# Nanobody mutations against an EthD domain-containing protein

The target is an EthD domain-containing protein from Sphingomonadaceae.

Target sequence: MILALNGPTQGDAAEAAFNRWYDETHLPELRAVEGIVSARRFRTLHGNTPYPYFAAYEVETDDLDAFMKTMMTSMGPFPPEFDKANSGNIVAMEITPD

Starting nanobody, numbered sequentially like the target: QVQLQESGGGLVQAGGSLRLSCAASGRTENIFTMGWFRQAPGKEREFVAAVSVYLGTTYNADSVKGRFTISRDNAKNTVSLQMNSLKPEDTAVYYCAASDVIFGFIHNIDYWGQGTQVTVSS

Modelled complex:
Amino acid sequence: MILALNGPTQGDAAEAAFNRWYDETHLPELRAVEGIVSARRFRTLHGNTPYPYFAAYEVETDDLDAFMKTMMTSMGPFPPEFDKANSGNIVAMEITPD
Amino acid sequence: QVQLQESGGGLVQAGGSLRLSCAASGRTENIFTMGWFRQAPGKEREFVAAVSVYLGTTYNADSVKGRFTISRDNAKNTVSLQMNSLKPEDTAVYYCAASDVIFGFIHNIDYWGQGTQVTVSS
């Protein structure tokens, strides 16, 4: 599981461009990566964190190193409307029993 | 912000070895990936190697695979590049690089060092 917490730079135009890029470019690029079994975006409705959006990526892999190598090389440049200074990432292993 | 300081550059004969180091300081807790790029005279800056800070996963460009090894000391926020079997075409300014993102490190660098010269004589 990867959680990517993020948001646009200031302004309605920046937010529109950020969401358009995320939905039309970034999610398709991520869904094409081997090991990504789902990719979903969320708008924060309530929280005590500064992130107006986040994405949740389900990852299934038997070779985490190979998956991470692919992630380093698979994405193009992030747009200027992506607020890198206010972003966070969590890489986590599921511990829920099935 | 984050500052990156390179060291270990110099002049070496072909077939020789060098070890580059890069120390990160400042607000380093958000750095997800560190690595090295290089720029030879008259050429564009190109990727050399990267390491995931927390997971330890490494990736090398094809041109240096098997000759260069990137490593990280998590306790010191330092990455190193061991360069073996050096060739004249490895001559370049080597830049330490760091990013707050996991995805597409090669295209999404947030912080650059000032560079260190590596010169490989024939």
């Amino acid at each position: 599981m990867i959680l990517a917490l993020n948001g646009p730079t200031q302004g309605d135009a920046a937010e529109a461009a950020f969401n358009r890029w995320y939905d039309e470019t970034h999610l398709p690029e991520l869904r094409a990566v081997e090991g990504i079994v789902s990719a979903r975006r969320f708008r924060t409705l309530h929280g005590n964190t500064p992130y107006p959006y986040f994405a949740a990526y389900e990852v299934e892999t038997d070779d985490l190193d190979a998956f991470m190598k692919t992630m380093m090389t698979s994405m193009g440049p992030f747009p200027p409307e992506f607020d890198k200074a206010n972003s966070g990432n969590i890489v986590a292993m599921e511990i829920t029993p099935d | 912000q984050v500052q990156l300081q390179e060291s270990g550059g110099g002049l070496v004969q072909a077939g020789g070895s060098l070890r580059l180091s890069c120390a990160a300081s400042g607000r380093t807790e958000n750095i997800f990936t560190m690595g090295w790029f290089r720029q030879a005279p008259g050429k564009e800056r190109e990727f050399v190697a990267a390491v995931s800070v927390y997971l330890g996963t490494t990736y090398n460009a094809d041109s240096v695979k098997g000759r260069f090894t990137i490593s990280r000391d998590n306790a010191k926020n330092t990455v190193s590049l061991q360069m073996n079997s050096l060739k004249p075409e490895d001559t370049a300014v080597y830049y330490c690089a760091a990013s707050d993102v996991i995805f597409g490190f090669i295209h999404n660098i947030d912080y650059w060092g000032q560079g260190t010269q590596v010169t490989v004589s024939s």

All structures and binding effects here are computed rather than measured, and may be mistaken.

## Trial 1: His107Glu

The binder's His107, in CDR3, rests against the target's loop residues Gly76 and Pro77. What happens to predicted binding if we go with His107Glu?

It gets far weaker, and the starting design remains the incumbent. The model cannot place the variant reliably, so there are no new contacts to inspect. A negative charge may be unwelcome beside this uncharged stretch of loop.

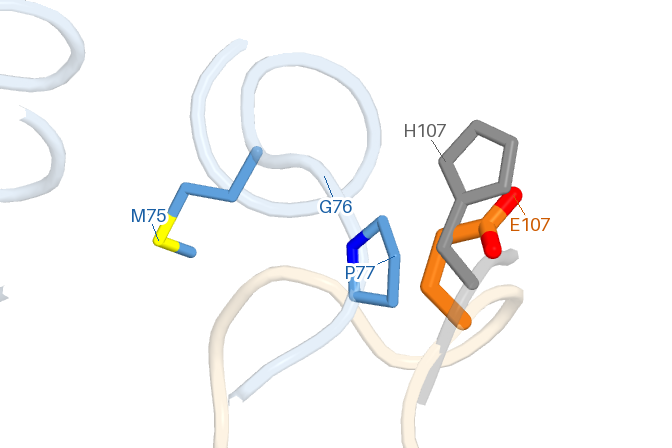
His107Glu beside the target's Met75, Gly76 and Pro77, with the old side chain gray, the new one orange and target residues blue. Each close-up shows one of several predicted models, with close polar atoms joined by dashes; the text follows the consensus of the predictions, so the two can differ.

## Trial 2: Val51Ile

Val51, in the binder's CDR2, only grazes the target's Met72. Is Val51Ile likely to hurt the interaction?

No, it is predicted to stay about the same, and the incumbent stands. Isoleucine makes equally faint contact with Met72, so its extra carbon apparently adds nothing useful.

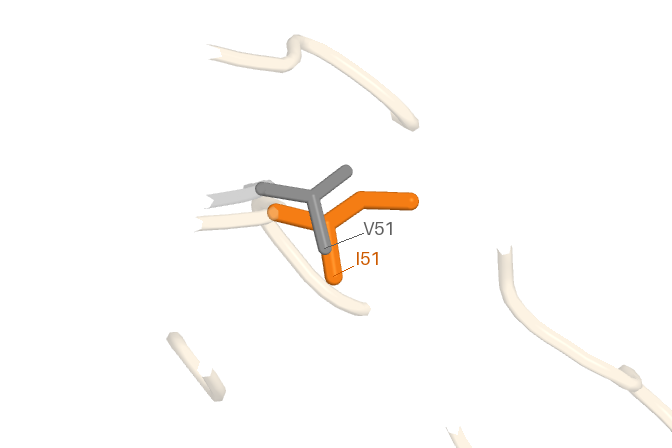
Val51Ile, with no target residue close enough to be drawn.

## Trial 3: Ile106Leu

The binder's Ile106, in CDR3, leans on Thr73 at the end of a target helix. Should we worry that Ile106Leu might wreck binding?

No, it is predicted to leave binding much as it was, and the mutation is not kept. Leucine meets the same threonine, suggesting that either branching pattern serves here.

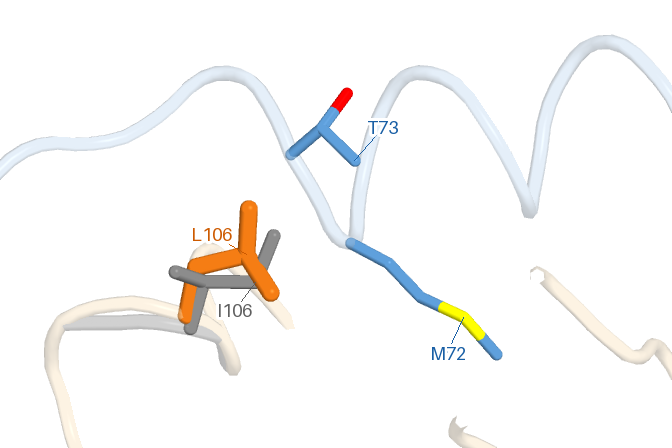
Ile106Leu with the target's Met72 and Thr73.

## Trial 4: His107Ser

The incumbent still has His107 against the target's Gly76 and Pro77. Would His107Ser strengthen the binder's modelled grip?

No, predicted binding stays roughly where it was, so histidine remains. Serine touches both loop residues, although the binder's Phe103 loses contact with the target's Met75. The ring seems dispensable, which makes charge a likelier explanation for glutamate's result.

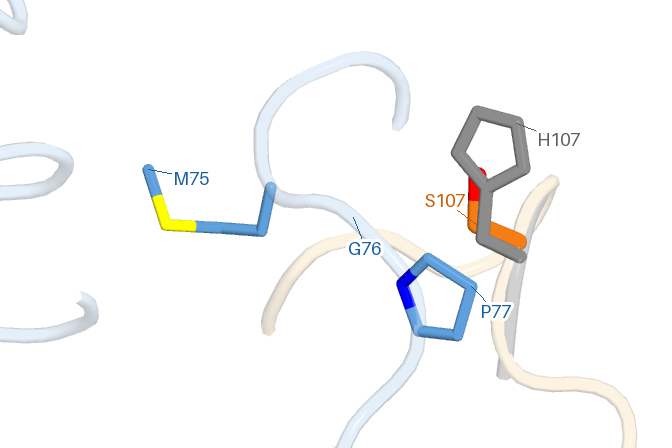
His107Ser with the target's Met75, Gly76 and Pro77.

## Trial 5: Phe103Gln

Phe103, in the binder's CDR3, sits in a largely hydrophobic pocket formed by the target's Ile2, Leu30, Tyr57, Met71 and Met75. What happens to binding in the Phe103Gln variant?

It is predicted to stay put, and the incumbent is unchanged. Of those partners, glutamine keeps only the methionines, but it adds a hydrogen bond to the target's Asn89. The binder's Phe105 also settles against the target's Met72. These gains may offset the lost hydrophobic contact.

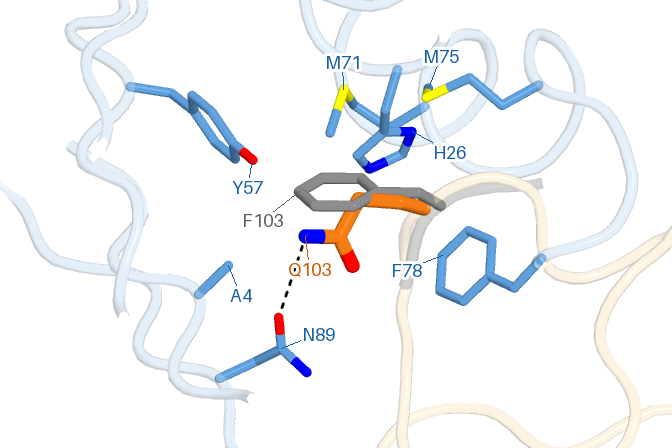
Phe103Gln among target residues including Tyr57, Met71, Met75 and Asn89.

## Trial 6: Val101Leu

The binder's Val101, in CDR3, touches the target's loop residue Phe78. How does predicted binding respond if we go with Val101Leu?

It improves, and this variant becomes the incumbent. Leucine keeps Phe78 and also reaches the target's Phe82 and Lys84. The longer side chain probably covers more nonpolar surface on the aromatic rings and the lysine's hydrocarbon stem.

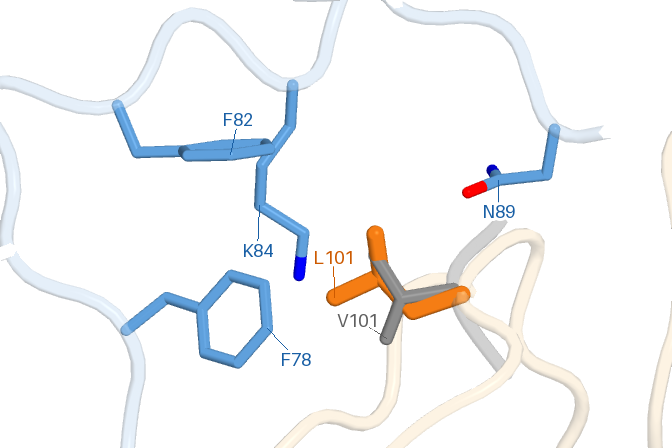
Val101Leu with the target's Phe78, Phe82, Lys84 and Asn89.

## Trial 7: Val51Ala + Gly104Phe

The binder's Val51 brushes the target's Met72, while Gly104, in CDR3, forms backbone-to-backbone hydrogen bonds with the target's Met71 and Ser74. Is Val51Ala + Gly104Phe likely to harm the interaction?

Yes, the predicted harm is large, and the pair is dropped. No trustworthy binding arrangement emerges. A phenyl ring could crowd the close backbone approach that glycine allows, and alanine could loosen the nanobody's own core, but this trial cannot separate the two.

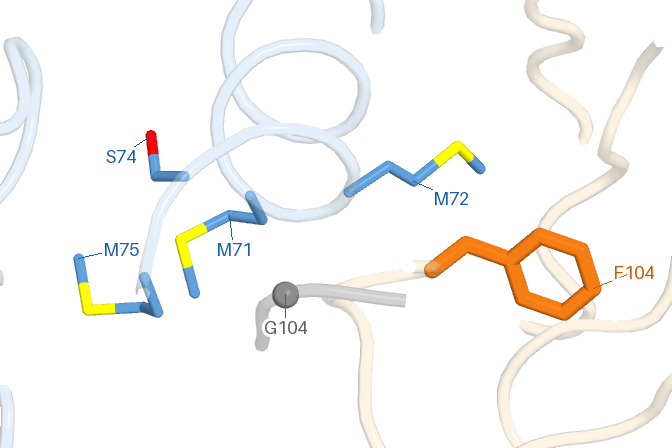
Gly104Phe, with the variant laid onto the earlier design's pose, near the target's Met71, Met72, Ser74 and Met75.

## Trial 8: Gly104Met

The incumbent's Gly104 pairs its backbone with the target's Met71 and Ser74. Is there reason to fear that Gly104Met might spoil binding?

Yes, binding is predicted to worsen, so glycine stays. Methionine loses both hydrogen bonds and only skims the target's Met72, and the binder shifts. Its Phe47 now meets Met72 and its Tyr59 meets Met68 and Met72, but its Leu55 leaves Met68 and its Thr57 leaves Asp65. There seems to be no room for a bulky side chain at 104, which would also fit the result with phenylalanine.

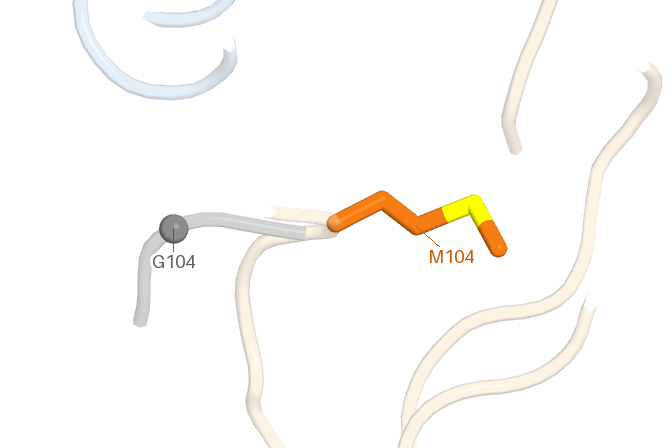
Gly104Met, with the old binder laid onto the new pose and no target residue close enough to be drawn.

## Trial 9: Asn108Arg

The binder's Asn108, in CDR3, hydrogen-bonds to the backbone of the target's Gly76 and Phe78 and lies against Pro77 and Phe78. Would Asn108Arg tighten the predicted grip?

No, it weakens the modelled grip and is set aside. Arginine touches the target's Phe78 and Lys84 but makes neither hydrogen bond. Asparagine's short amide probably fits the loop backbone better, and arginine brings a positive charge close to a lysine.

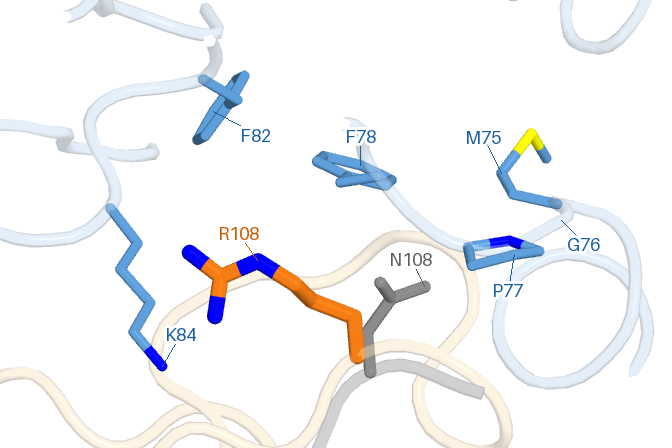
Asn108Arg among target residues including Gly76, Pro77, Phe78 and Lys84.

## Trial 10: Val51Trp + Phe103Lys

The binder's Val51 lies at the fringe of the target's Met72, and its Phe103 occupies the pocket of Ile2, Leu30, Tyr57, Met71 and Met75. What becomes of binding in the Val51Trp + Phe103Lys variant?

It is predicted to fall sharply, and the incumbent stays. The model finds no dependable placement for the binder. Burying lysine's charge could be costly, and tryptophan may be too large for position 51, but neither is tested alone.

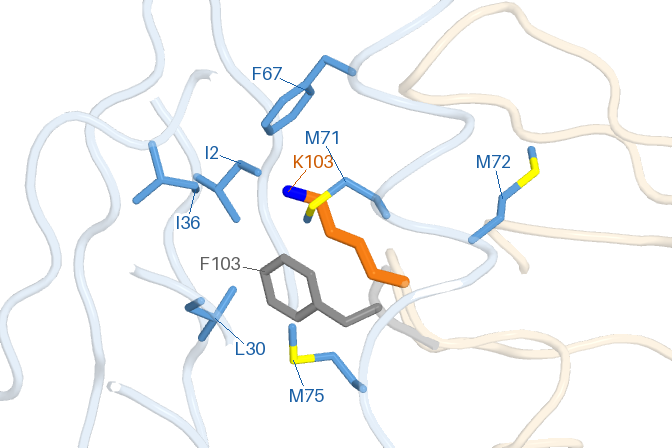
Phe103Lys, with the variant laid onto the earlier design's pose, among target residues including Ile2, Leu30, Met71 and Met75.

## Trial 11: Thr57Ser + Tyr59Arg

In the binder's CDR2, Thr57 hydrogen-bonds to the target's Asp65 and nestles against Asp65, Met68, Lys69 and Met72, all along a helix. The binder's Tyr59 touches Thr73. What happens to predicted binding with Thr57Ser + Tyr59Arg?

It gets weaker, and neither mutation is kept. Serine retains the hydrogen bond but loses the packing. Arginine touches Thr73 and hydrogen-bonds to it and to the backbone of Lys69. Farther off, the binder's Asn108 loses the target's Pro77, and its Asp110 loses a salt bridge to Lys84. The new bonds apparently cannot repay these losses, though either mutation could be responsible.

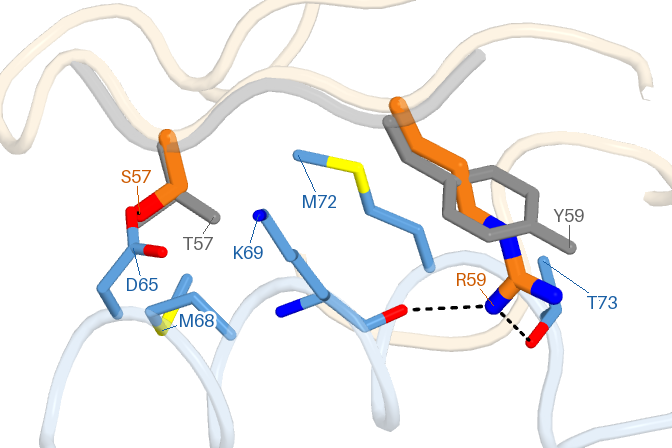
Thr57Ser + Tyr59Arg with the target's Asp65, Met68, Lys69, Met72 and Thr73.

## Trial 12: Phe103Tyr

The incumbent's Phe103 contacts the target's Ile2, Leu30, Tyr57, Met71 and Met75. Is Phe103Tyr likely to hurt the interaction?

No, the predicted interaction is about the same, so the incumbent holds. Tyrosine hydrogen-bonds to the target's His26 and exchanges Ile2 and Leu30 for contact with His26 and Phe78. As with glutamine, the pocket seems to accept a neutral polar group that finds a partner.

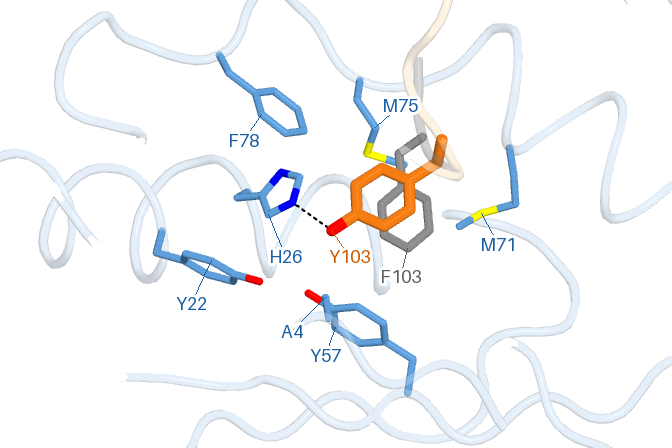
Phe103Tyr among target residues including His26, Tyr57, Met71, Met75 and Phe78.

## Trial 13: Ile102Pro + Phe103Met

Ile102, in the binder's CDR3, lies against the target's strand residues Asn89 and Val91, and Phe103 sits among the target's Ile2, Leu30, Tyr57, Met71 and Met75. Should we worry that Ile102Pro + Phe103Met might wreck binding?

No, it is predicted to enhance binding, and both mutations join Leu101 in the new incumbent. Proline keeps only Asn89, methionine touches Leu30, Met71, Met75 and Phe78, and the binder's Leu101 loses the target's Phe82. These contacts do not explain the gain. Proline may stiffen the loop, or flexible methionine may fit the pocket better, but neither can be credited alone.

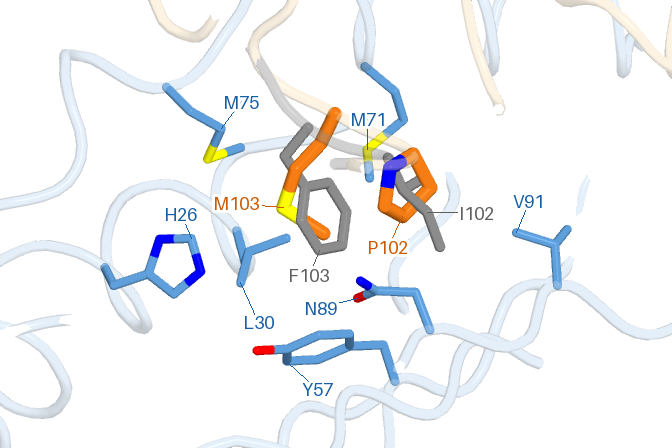
Ile102Pro + Phe103Met among target residues including Leu30, Met71, Met75, Asn89 and Val91.

## Trial 14: Thr57Met

The binder's Thr57 hydrogen-bonds to the target's Asp65 and fits against Asp65, Met68, Lys69 and Met72. Would Thr57Met strengthen the binder's modelled hold?

No, the predicted hold weakens, so threonine stays. Methionine touches the target's Leu64, Asp65 and Met68, giving up the hydrogen bond, Lys69 and Met72. Taken with the serine variant, this suggests that the site favors a hydroxyl and compact packing together.

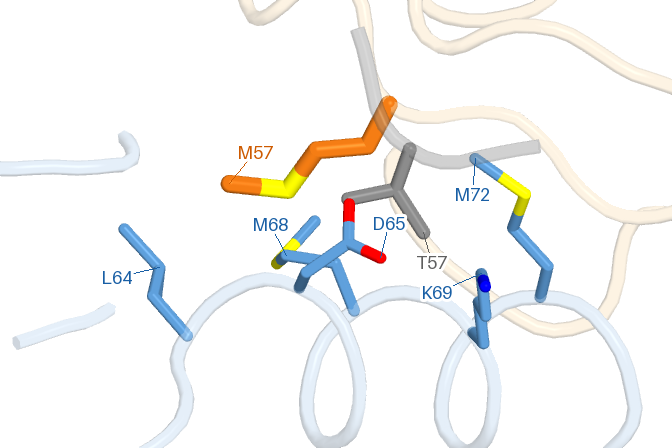
Thr57Met with the target's Leu64, Asp65, Met68, Lys69 and Met72.

## Trial 15: Ser52Asp + Leu55Phe

In the binder's CDR2, Ser52 makes only glancing contact with the target's Met68 and Met72, while Leu55 rests on Met68. What happens to binding in the Ser52Asp + Leu55Phe variant?

It is predicted to go down, and the pair is discarded. Aspartate still hardly reaches the methionines, while phenylalanine keeps Met68 and adds the target's Leu64 and Val91. The binder's Ile106 loses a backbone hydrogen bond to Met72. A charge beside nonpolar surface may be the cost, although the larger ring could also be to blame.

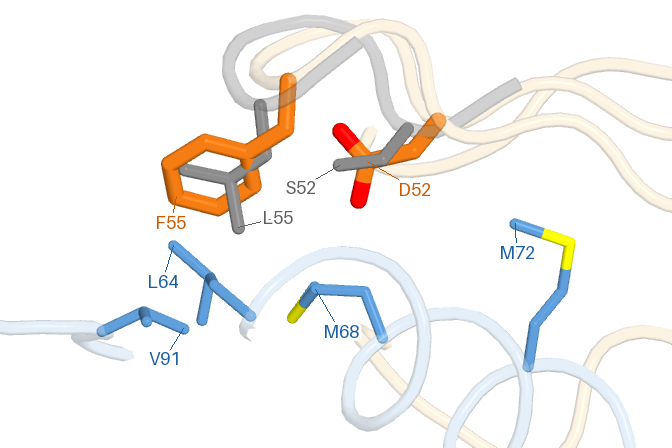
Ser52Asp + Leu55Phe with the target's Leu64, Met68, Met72 and Val91.

## Trial 16: Ser52Met

The incumbent's Ser52 scarcely reaches the target's Met68 and Met72. Is Ser52Met likely to harm the interaction?

No, it is predicted to help, and this variant becomes the incumbent. Methionine makes full contact with both target methionines, and the binder's Tyr59 also gains Met72. The binder's Ile106 again loses its backbone bond to Met72, so that loss alone probably does not explain the previous trial. The long nonpolar side chain likely fills space that serine left empty.

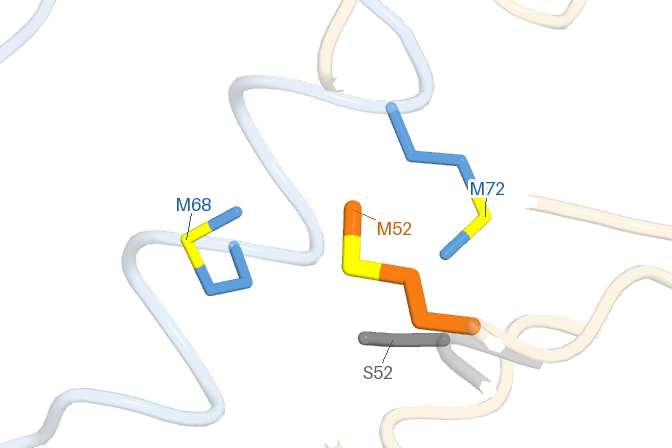
Ser52Met with the target's Met68 and Met72.

## The resulting design

The best design overall carries Ser52Met + Val101Leu + Ile102Pro + Phe103Met. It is predicted to bind far better than the starting nanobody, with moderate confidence in the modelled interface.

Final sequence: QVQLQESGGGLVQAGGSLRLSCAASGRTENIFTMGWFRQAPGKEREFVAAVMVYLGTTYNADSVKGRFTISRDNAKNTVSLQMNSLKPEDTAVYYCAASDLPMGFIHNIDYWGQGTQVTVSS

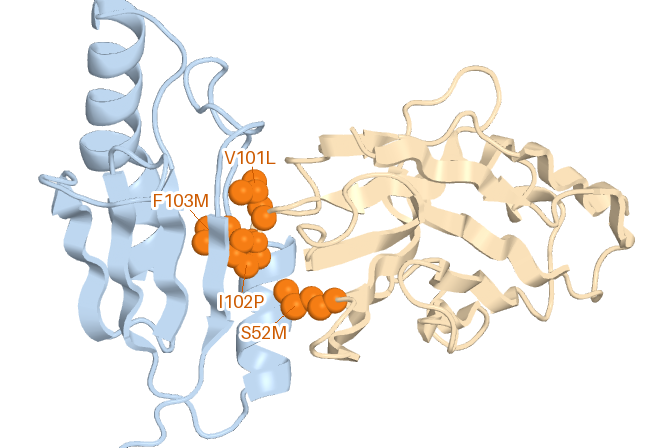
The whole final complex, with the target pale blue, the binder pale orange and side chains that differ from the start as orange spheres.

## What this target wants from a binder

Along the target's helix, the predictions favor nonpolar contact with Met68 and Met72, supplied by the binder's Met52 and Leu55, and a compact, hydroxyl-bearing Thr57 bonded to Asp65.

In CDR3, they favor leucine over valine at 101, beside the target's Phe78, and the Pro102 and Met103 pair, which meets the target's Asn89 and the pocket around Met71 and Met75. That pocket also accepts phenylalanine, tyrosine or glutamine. Gly104 and Phe105 bond to the target through their backbones, Asn108 holds the target's loop with its short amide, and Asp110 pairs with the target's Lys84. The binder tolerates isoleucine at 51, leucine at 106 and serine at 107.

The predictions argue against bulk at binder position 104, glutamate at 107, arginine at 108 and methionine at 57. Lysine at 103 and aspartate at 52 are suspect too, though each appears only alongside another mutation.